# Side-chain swaps in a minibinder against gamma-glutamylcyclotransferase

The target is gamma-glutamylcyclotransferase from Microbacteriaceae.

Target sequence: MLDQPGVDDDAARTTHDVFSFGTLRQGSVQQAIYGGPVPTVPDSLVGWRLTTVRITDPAVIAASGSDEHPGIERSGDPADRVDGGVLTLDDGGLAATDRYESVGYERTSVVLASGREAWIYVPRPGVDA

Starting binder: QNFIDLMKELIEEVKKTDSKEAKKILEEFKESLKKFKGNEEDFFIFLRIFYKRMFLLLARLKQ

Backbone model:
Amino acid sequence: MLDQPGVDDDAARTTHDVFSFGTLRQGSVQQAIYGGPVPTVPDSLVGWRLTTVRITDPAVIAASGSDEHPGIERSGDPADRVDGGVLTLDDGGLAATDRYESVGYERTSVVLASGREAWIYVPRPGVDA
Amino acid sequence: QNFIDLMKELIEEVKKTDSKEAKKILEEFKESLKKFKGNEEDFFIFLRIFYKRMFLLLARLKQ
């Protein structure tokens, strides 16, 4: 009898940590994307800083409810940090997160303030939208 | 770099639900797109906003 990979009795199988400073931490978003809450703990991204992109188009402002769009960029300065949370996901959860975040963004690996390795989503290099 | 294709695919999935919520968000997207006059960066933000809204709607409807 062949066992299926990813059967839940293999609880020590691969998990993936995703750092978010945004809406992925919200219970309602997790419910929609993952079908329920996932382990989420505070952590920080060192050497990065929050950015704000001012939205100028009235149709975009009306659609978003804000004239600002938050972002993140690597600064390289250890005095800079972004506080957020780390979601611990299985393979299906990581795939769902990839689909949710994928418009113009890509996943890259970082080491957080805790020493934890995690994924973050950043704009793709050279993406022109 | 294929985020336009991702958007098109998601729109087709949302259309297939044929729900009142789907019709509303698709109409909002269409009307906002007609009015859009911003730069390229504004357009990228526009697409991400609607993509994420449609993604969450679809995910909730599948539950």
């Amino acid at each position: 009898m062949l066992d299926q990979p990813g059967v839940d009795d293999d609880a020590a199988r691969t998990t993936h940590d995703v750092f978010s400073f945004g809406t992925l931490r919200q219970g309602s978003v997790q419910q929609a994307i993952y079908g329920g809450p996932v382990p989420t703990v505070p952590d920080s991204l060192v050497g990065w800083r929050l950015t704000t992109v001012r939205i100028t188009d009235p149709a975009v402002i009306a659609a978003s409810g804000s004239d600002e769009h938050p972002g993140i960029e690597r600064s390289g300065d250890p005095a800079d940090r972004v506080d957020g949370g780390v979601l611990t996901l299985d393979d299906g959860g990581l795939a769902a997160t990839d689909r949710y975040e994928s418009v113009g963004y890509e996943r890259t690996s970082v080491v957080l303030a805790s020493g934890r390795e995690a994924w973050i989503y950043v704009p793709r290099p050279g993406v022109d939208a | 770099q294929n985020f336009i294709d991702l958007m098109k695919e998601l729109i087709e999935e949302v259309k297939k639900t044929d729900s009142k919520e789907a019709k509303k968000i698709l109409e909002e997207f269409k009307e906002s797109l007609k009015k859009f006059k911003g730069n390229e960066e504004d357009f990228f933000i526009f697409l991400r906003i609607f993509y994420k809204r449609m993604f969450l709607l679809l995910a909730r409807l599948k539950q």

Every structure here is predicted, and every binding outcome is computed from those structures rather than measured.

## Trial 1

Three swaps enter the binder's third helix: glutamate 41 to arginine, isoleucine 49 to glutamate and tyrosine 51 to asparagine. Predicted affinity falls below that of the parent, meaning the best design so far.

Arg41 adds a hydrogen bond to the target's Arg54 backbone, while Glu49 trades target Ser64 for His69. Asn51 keeps a bond to the target's Arg99 backbone but loses the ring that lay against target Tyr100. Giving up two hydrophobic side chains may outweigh the gain.

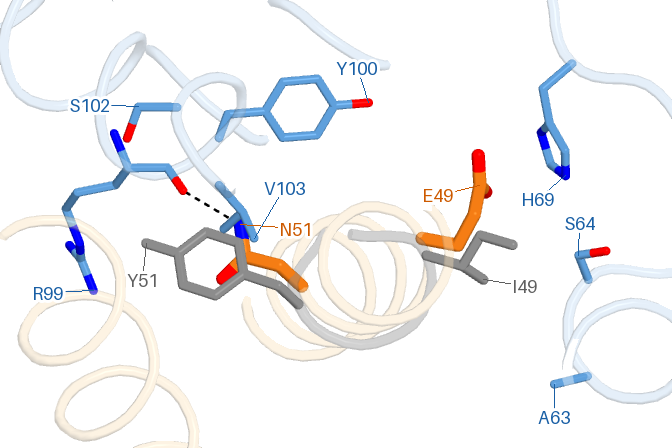
Tyrosine 51 to asparagine and isoleucine 49 to glutamate near target Ser64, His69 and Tyr100, with old side chains gray, new ones orange and target residues blue. The close-ups each come from a single predicted structure, whose polar contacts are dashed; a bond that most other predictions lack is treated as absent in the text.

## Trial 2

In a binder loop, phenylalanine 36 goes to tyrosine. Per the model, this probably leaves affinity unaltered.

Either ring rests against target Asp57 and Val60, and the added hydroxyl finds no hydrogen-bond partner on the target. The parent stays.

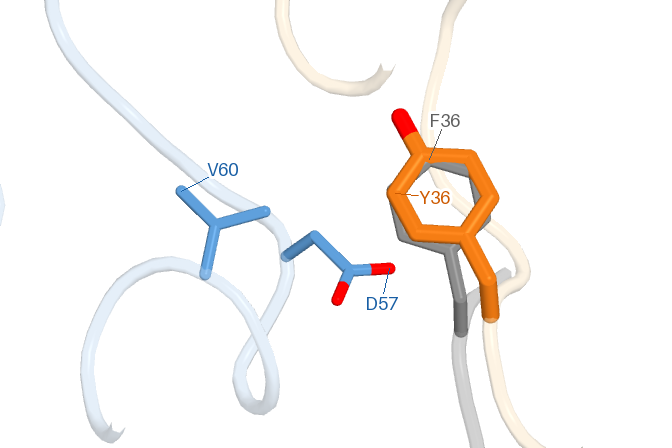
Phenylalanine 36 to tyrosine, beside target Asp57 and Val60.

## Trial 3

The swaps are phenylalanine 36 to methionine, phenylalanine 50 to methionine and lysine 52 to leucine. The computed verdict is reduced binding.

Met36 keeps target Val60 but loses Asp57, and Met50 only grazes target Ala63. Leu52 still meets target Tyr100 but, being uncharged, cannot keep the lysine's salt bridge to target Glu101. Any of these losses could contribute.

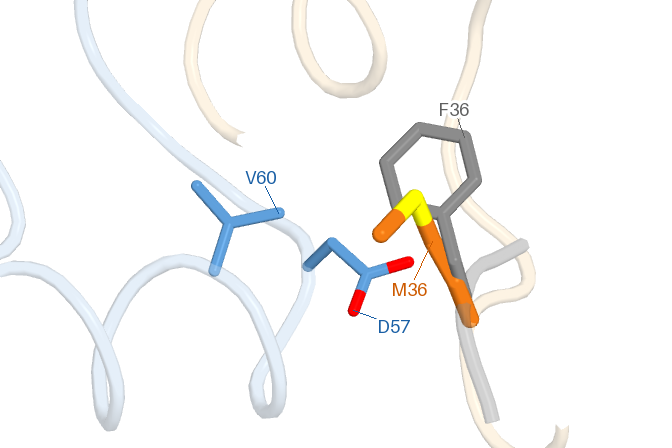
Phenylalanine 36 to methionine, beside target Asp57 and Val60.

## Trial 4

In the binder's first helix, phenylalanine 3 becomes leucine. The predicted effect on binding, judged against the parent, is neutral.

Leucine covers target Val103 as the ring does, which suggests that this greasy contact does not require an aromatic side chain. The swap is not kept.

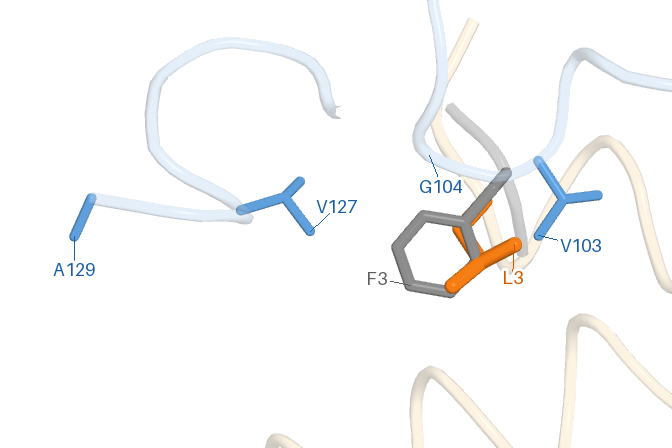
Phenylalanine 3 to leucine, near target Val103.

## Trial 5

This trial changes aspartate 42 to glutamate and phenylalanine 44 to methionine, both in the third helix. All told, the variant is expected to bind more strongly.

Asp42 hydrogen-bonds to target Thr56. Glutamate, one carbon longer, keeps that bond and also reaches the backbone of target Thr56 and Asp57. Met44 retains target Val103 and exchanges Gly104, Tyr105 and Ala129 for Asp128. Either the longer reach or the more flexible packing could explain the gain, and both swaps pass into the new parent.

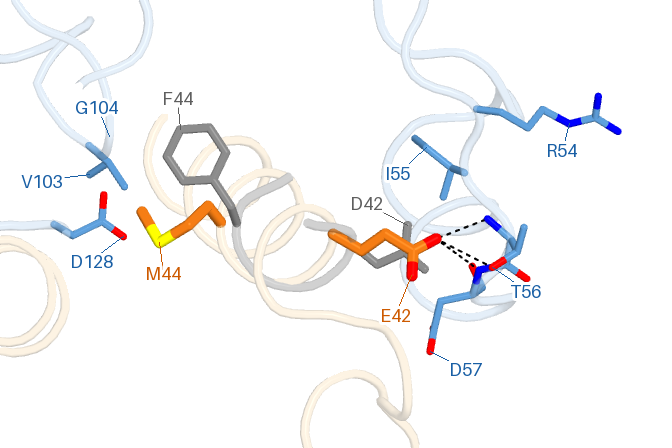
Aspartate 42 to glutamate and phenylalanine 44 to methionine, with target Thr56, Asp57, Val103 and Asp128.

## Trial 6

Two loop swaps come together: glycine 38 to glutamate and glutamine 63 to arginine. When they are modeled, the complex is destabilized.

Gly38 makes a backbone hydrogen bond to target Asp57, whereas Glu38 has no lasting contact and puts a negative charge near an acidic residue. At the binder's end, Arg63 merely leans on target Gln31, whose backbone the glutamine bonds to. Both losses may matter.

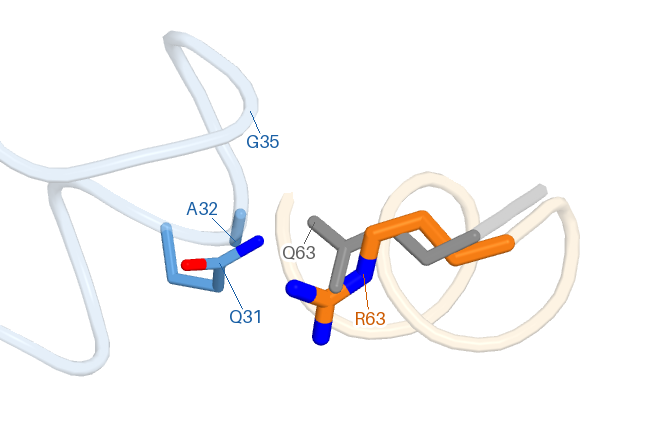
Glutamine 63 to arginine, near target Gln31 and Ala32.

## Trial 7

Under the swap of glutamate 41 to valine, predicted affinity does not move.

Glutamate lies against target Val53, while the shorter valine just brushes Val53 and Asp128. The position seems to contribute little, although new packing by binder Met44 and Arg48 may compensate. The parent is retained.

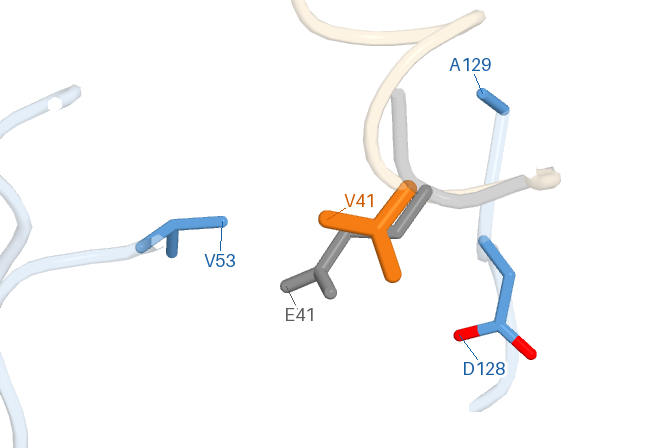
Glutamate 41 to valine, near target Val53 and Asp128.

## Trial 8

The swaps are glutamate 41 to aspartate and phenylalanine 55 to asparagine. Per the model, they probably lower affinity sharply.

The variant cannot be placed reliably on the target, so its contacts are unknown. In the parent, Glu41 meets target Val53, and Phe55 lies across target Arg99 and Tyr100. Since position 41 tolerates valine, replacing the large ring with a small polar amide is the likelier cause, though that swap is not tested alone.

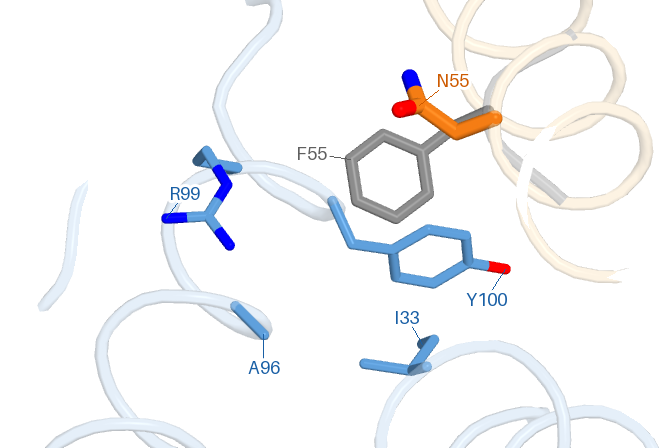
Phenylalanine 55 to asparagine, laid onto the parent's pose near target Arg99 and Tyr100.

## Trial 9

Here leucine 56 becomes phenylalanine and glutamine 63 becomes isoleucine. The predicted verdict is greatly reduced binding.

Leu56, in the third helix, nestles against target Ile33 and Tyr100. Phe56 keeps Tyr100 but meets Val29 and Ala32 instead of Ile33, and the binder shifts on the target. Ile63 loses the hydrogen bond to target Gln31. The ring may be too bulky for this spot, but the lost anchor could also contribute.

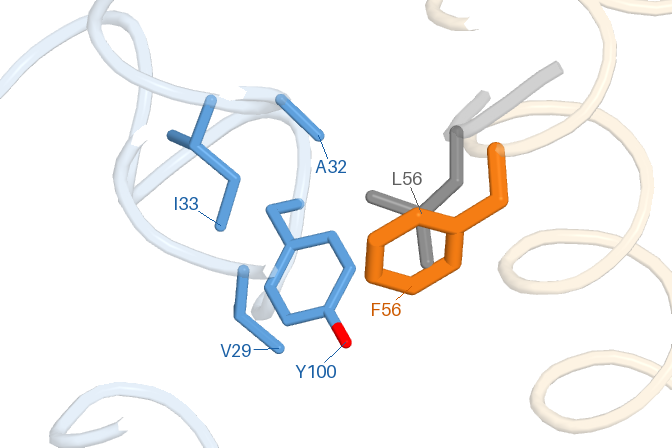
Leucine 56 to phenylalanine, among target Val29, Ala32, Ile33 and Tyr100.

## Trial 10

This trial combines glutamine 1 to methionine, phenylalanine 46 to serine and phenylalanine 55 to tryptophan. Their computed effect on binding is a reduction.

Met1 makes only a glancing contact with target Arg124, and Trp55 keeps target Tyr100 while trading Arg99 for Ile33. Serine is too small to cover target Val60 as Phe46 does. The binder's loop also loses its hold on target Val60 and Asp57, so this side of the interface may be loosening.

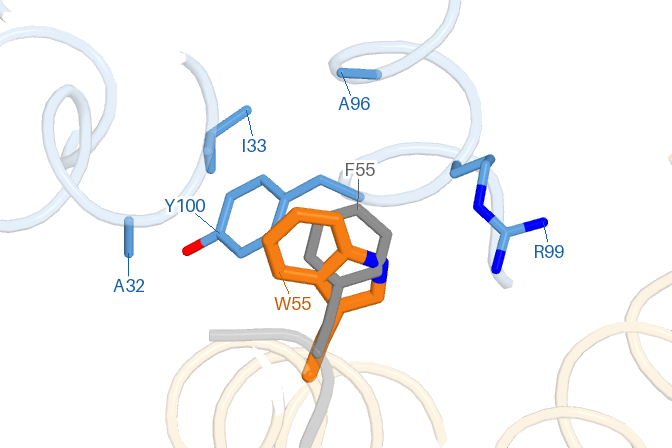
Phenylalanine 55 to tryptophan, near target Ile33, Arg99 and Tyr100.

## Trial 11

With glutamate 42 to isoleucine and leucine 47 to phenylalanine, the variant is predicted to bind no differently from the parent.

Ile42 forfeits the hydrogen bonds to target Thr56 and Asp57, and binder Lys37 and Gly38 lose theirs to Asp57. Meanwhile, Phe47 settles against target Val103, which the leucine scarcely reaches. Added packing may offset the lost polar contacts. Neither swap is kept.

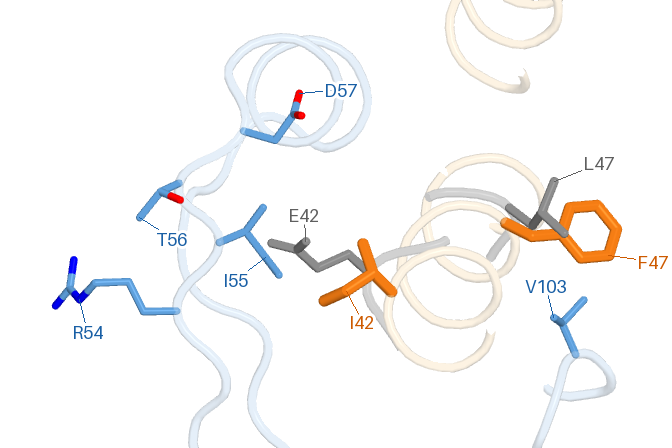
Glutamate 42 to isoleucine and leucine 47 to phenylalanine, with target Thr56, Asp57 and Val103.

## Trial 12

When phenylalanine 3 to tyrosine is modeled, the complex is stabilized.

Tyr3 stays on target Val103, drops the contact with Asp128 and forms no hydrogen bond to the target, so its own contacts do not explain the gain. The benefit may be indirect, as binder Leu6 now meets target Ser102 and binder Arg48 meets target Val103. This variant becomes the parent.

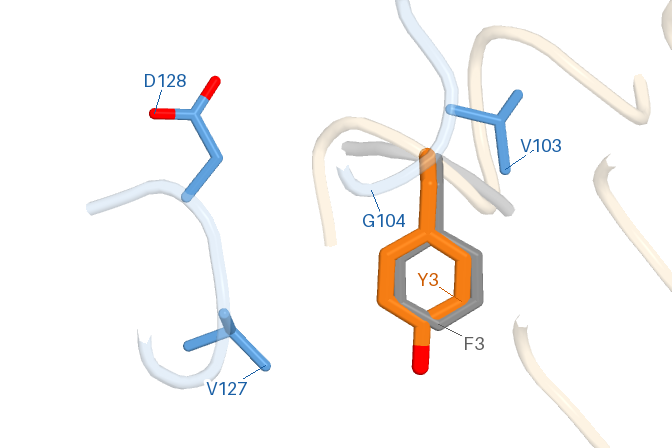
Phenylalanine 3 to tyrosine, near target Val103 and Asp128.

## Trial 13

Under lysine 37 to glutamate and glycine 38 to arginine, predicted affinity drops steeply.

Glu37 keeps its backbone hydrogen bond to target Asp57, but Arg38 loses the one glycine makes. Binder Glu42 also ends up close to that like-charged aspartate, and binder Glu41 and Ile45 lose target Val53. Both replacements for Gly38, one acidic and one basic, appear in poorer variants. The loop may need glycine's backbone freedom, though neither swap is isolated.

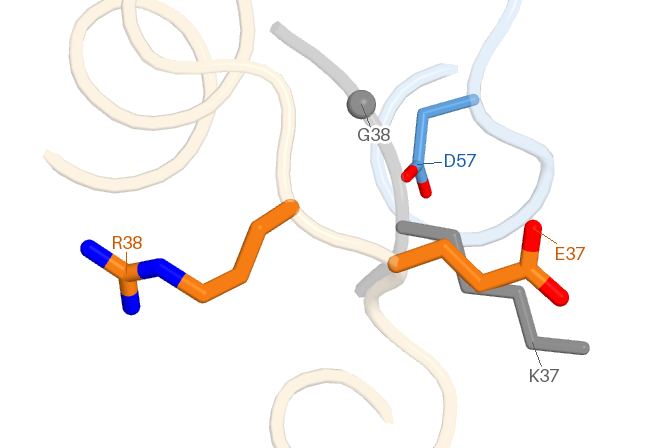
Lysine 37 to glutamate and glycine 38 to arginine, beside target Asp57.

## Trial 14

Early in the third helix, the swaps are glutamate 40 to arginine and glutamate 41 to arginine. Per the model, they probably do not alter affinity.

Glu40 has no stable contact, and Arg40 only skims the target's tail at Gly126, Val127 and Ala129. Arg41 keeps target Val53 and adds Asp128 without forming a salt bridge. The new charges seem to find no firm partner, and the parent stands.

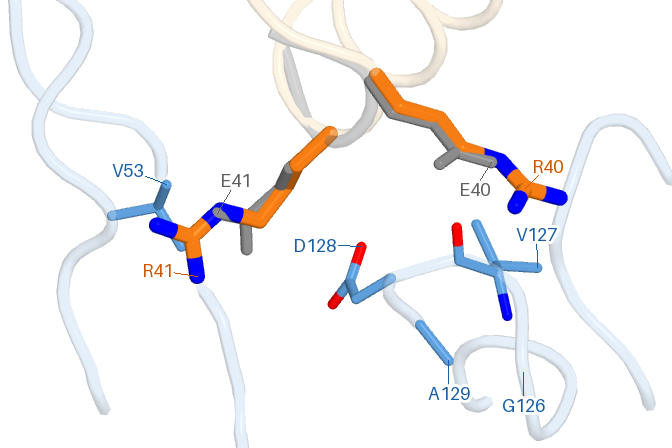
Glutamate 40 to arginine and glutamate 41 to arginine, near target Val53, Val127 and Asp128.

## Trial 15

The swaps are leucine 6 to isoleucine, glutamate 40 to arginine and phenylalanine 46 to leucine. The computed verdict is improved binding.

Ile6 preserves the contact with target Ser102, and Leu46, still hydrophobic, preserves the one with target Val60. Arg40 now hydrogen-bonds to the target's Val127 backbone. That bond may help, but the same arginine brings no gain in trial 14, so credit belongs to the combination. All three swaps carry forward.

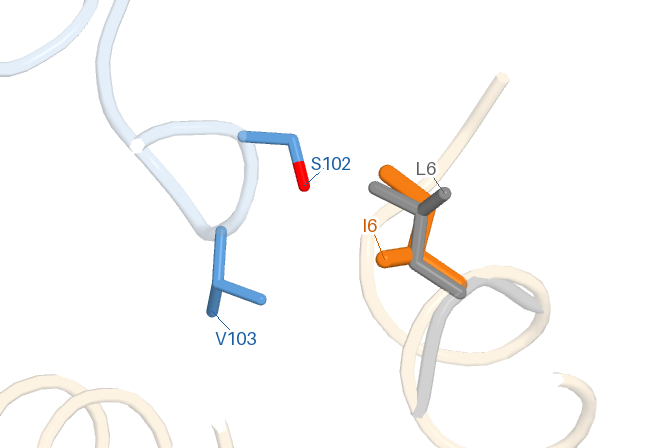
Leucine 6 to isoleucine, beside target Ser102 and Val103.

## Trial 16

This trial pairs arginine 48 to glutamine with glutamine 63 to aspartate. The predicted effect, judged against the parent, is weaker binding.

Gln48 keeps the hydrogen bond to the target's Val103 backbone and the packing against Val103 and Tyr105, but lacks the charge for arginine's salt bridge to target Glu101. The shorter Asp63 loses the hydrogen bonds to target Gln31 and Ala32. Either loss could account for the decline.

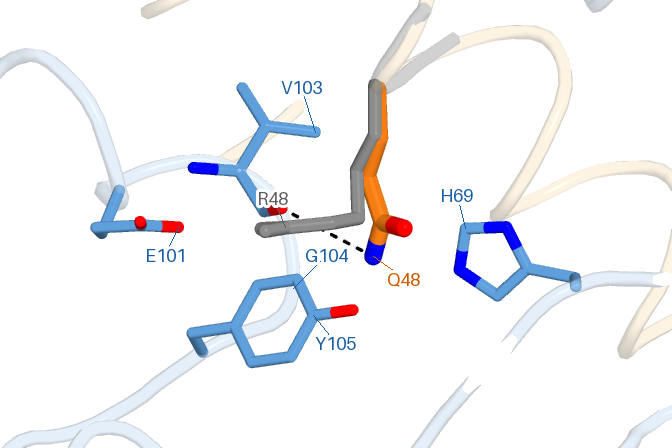
Arginine 48 to glutamine, near target Glu101, Val103 and Tyr105.

## What this target wants

The best design comes from trial 15 and is predicted to bind far better than the start, with a confidently modeled interface. It carries the swaps to Tyr3, Ile6, Arg40, Glu42, Met44 and Leu46.

Final binder: QNYIDIMKELIEEVKKTDSKEAKKILEEFKESLKKFKGNREEFMILLRIFYKRMFLLLARLKQ

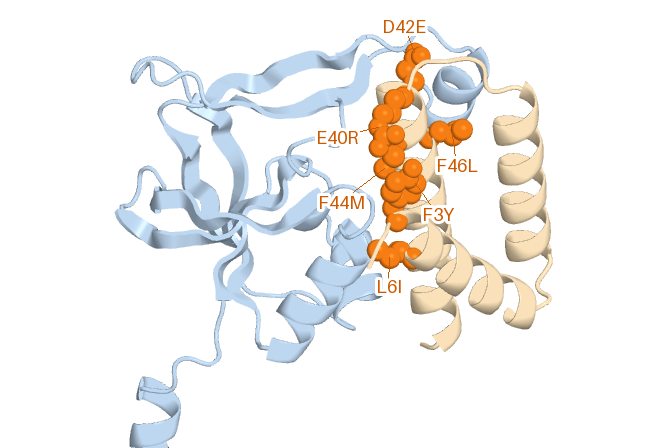
The whole final complex, with the target pale blue, the binder pale orange and side chains that differ from the start as orange spheres.

The predictions favor an interface built on the binder's third helix, though most evidence comes from grouped swaps. Binder Tyr51, Phe55 and Leu56 supply hydrophobic surface around target Tyr100, while positive Arg48 and Lys52 pair with target Glu101. Hydrophobic side chains at binder positions 36 and 46 cover target Val60, and binder Ile49 and Phe50 meet target Ala63.

At the edges, the predictions favor tyrosine at binder position 3 against target Val103, and hydrogen bonds from binder Gly38 to target Asp57 and from binder Gln63 to target Gln31 and Ala32. Binder Glu42 and Arg40 add bonds to target Thr56 and Val127 but help only as parts of combinations. Binder position 41 accepts varied side chains.

The variants predicted to bind less well suggest what to avoid in the binder: small or polar replacements at 46, 49, 51 and 55, extra bulk at 56, loss of positive charge at 48 or 52, and replacement of Gly38 or Gln63.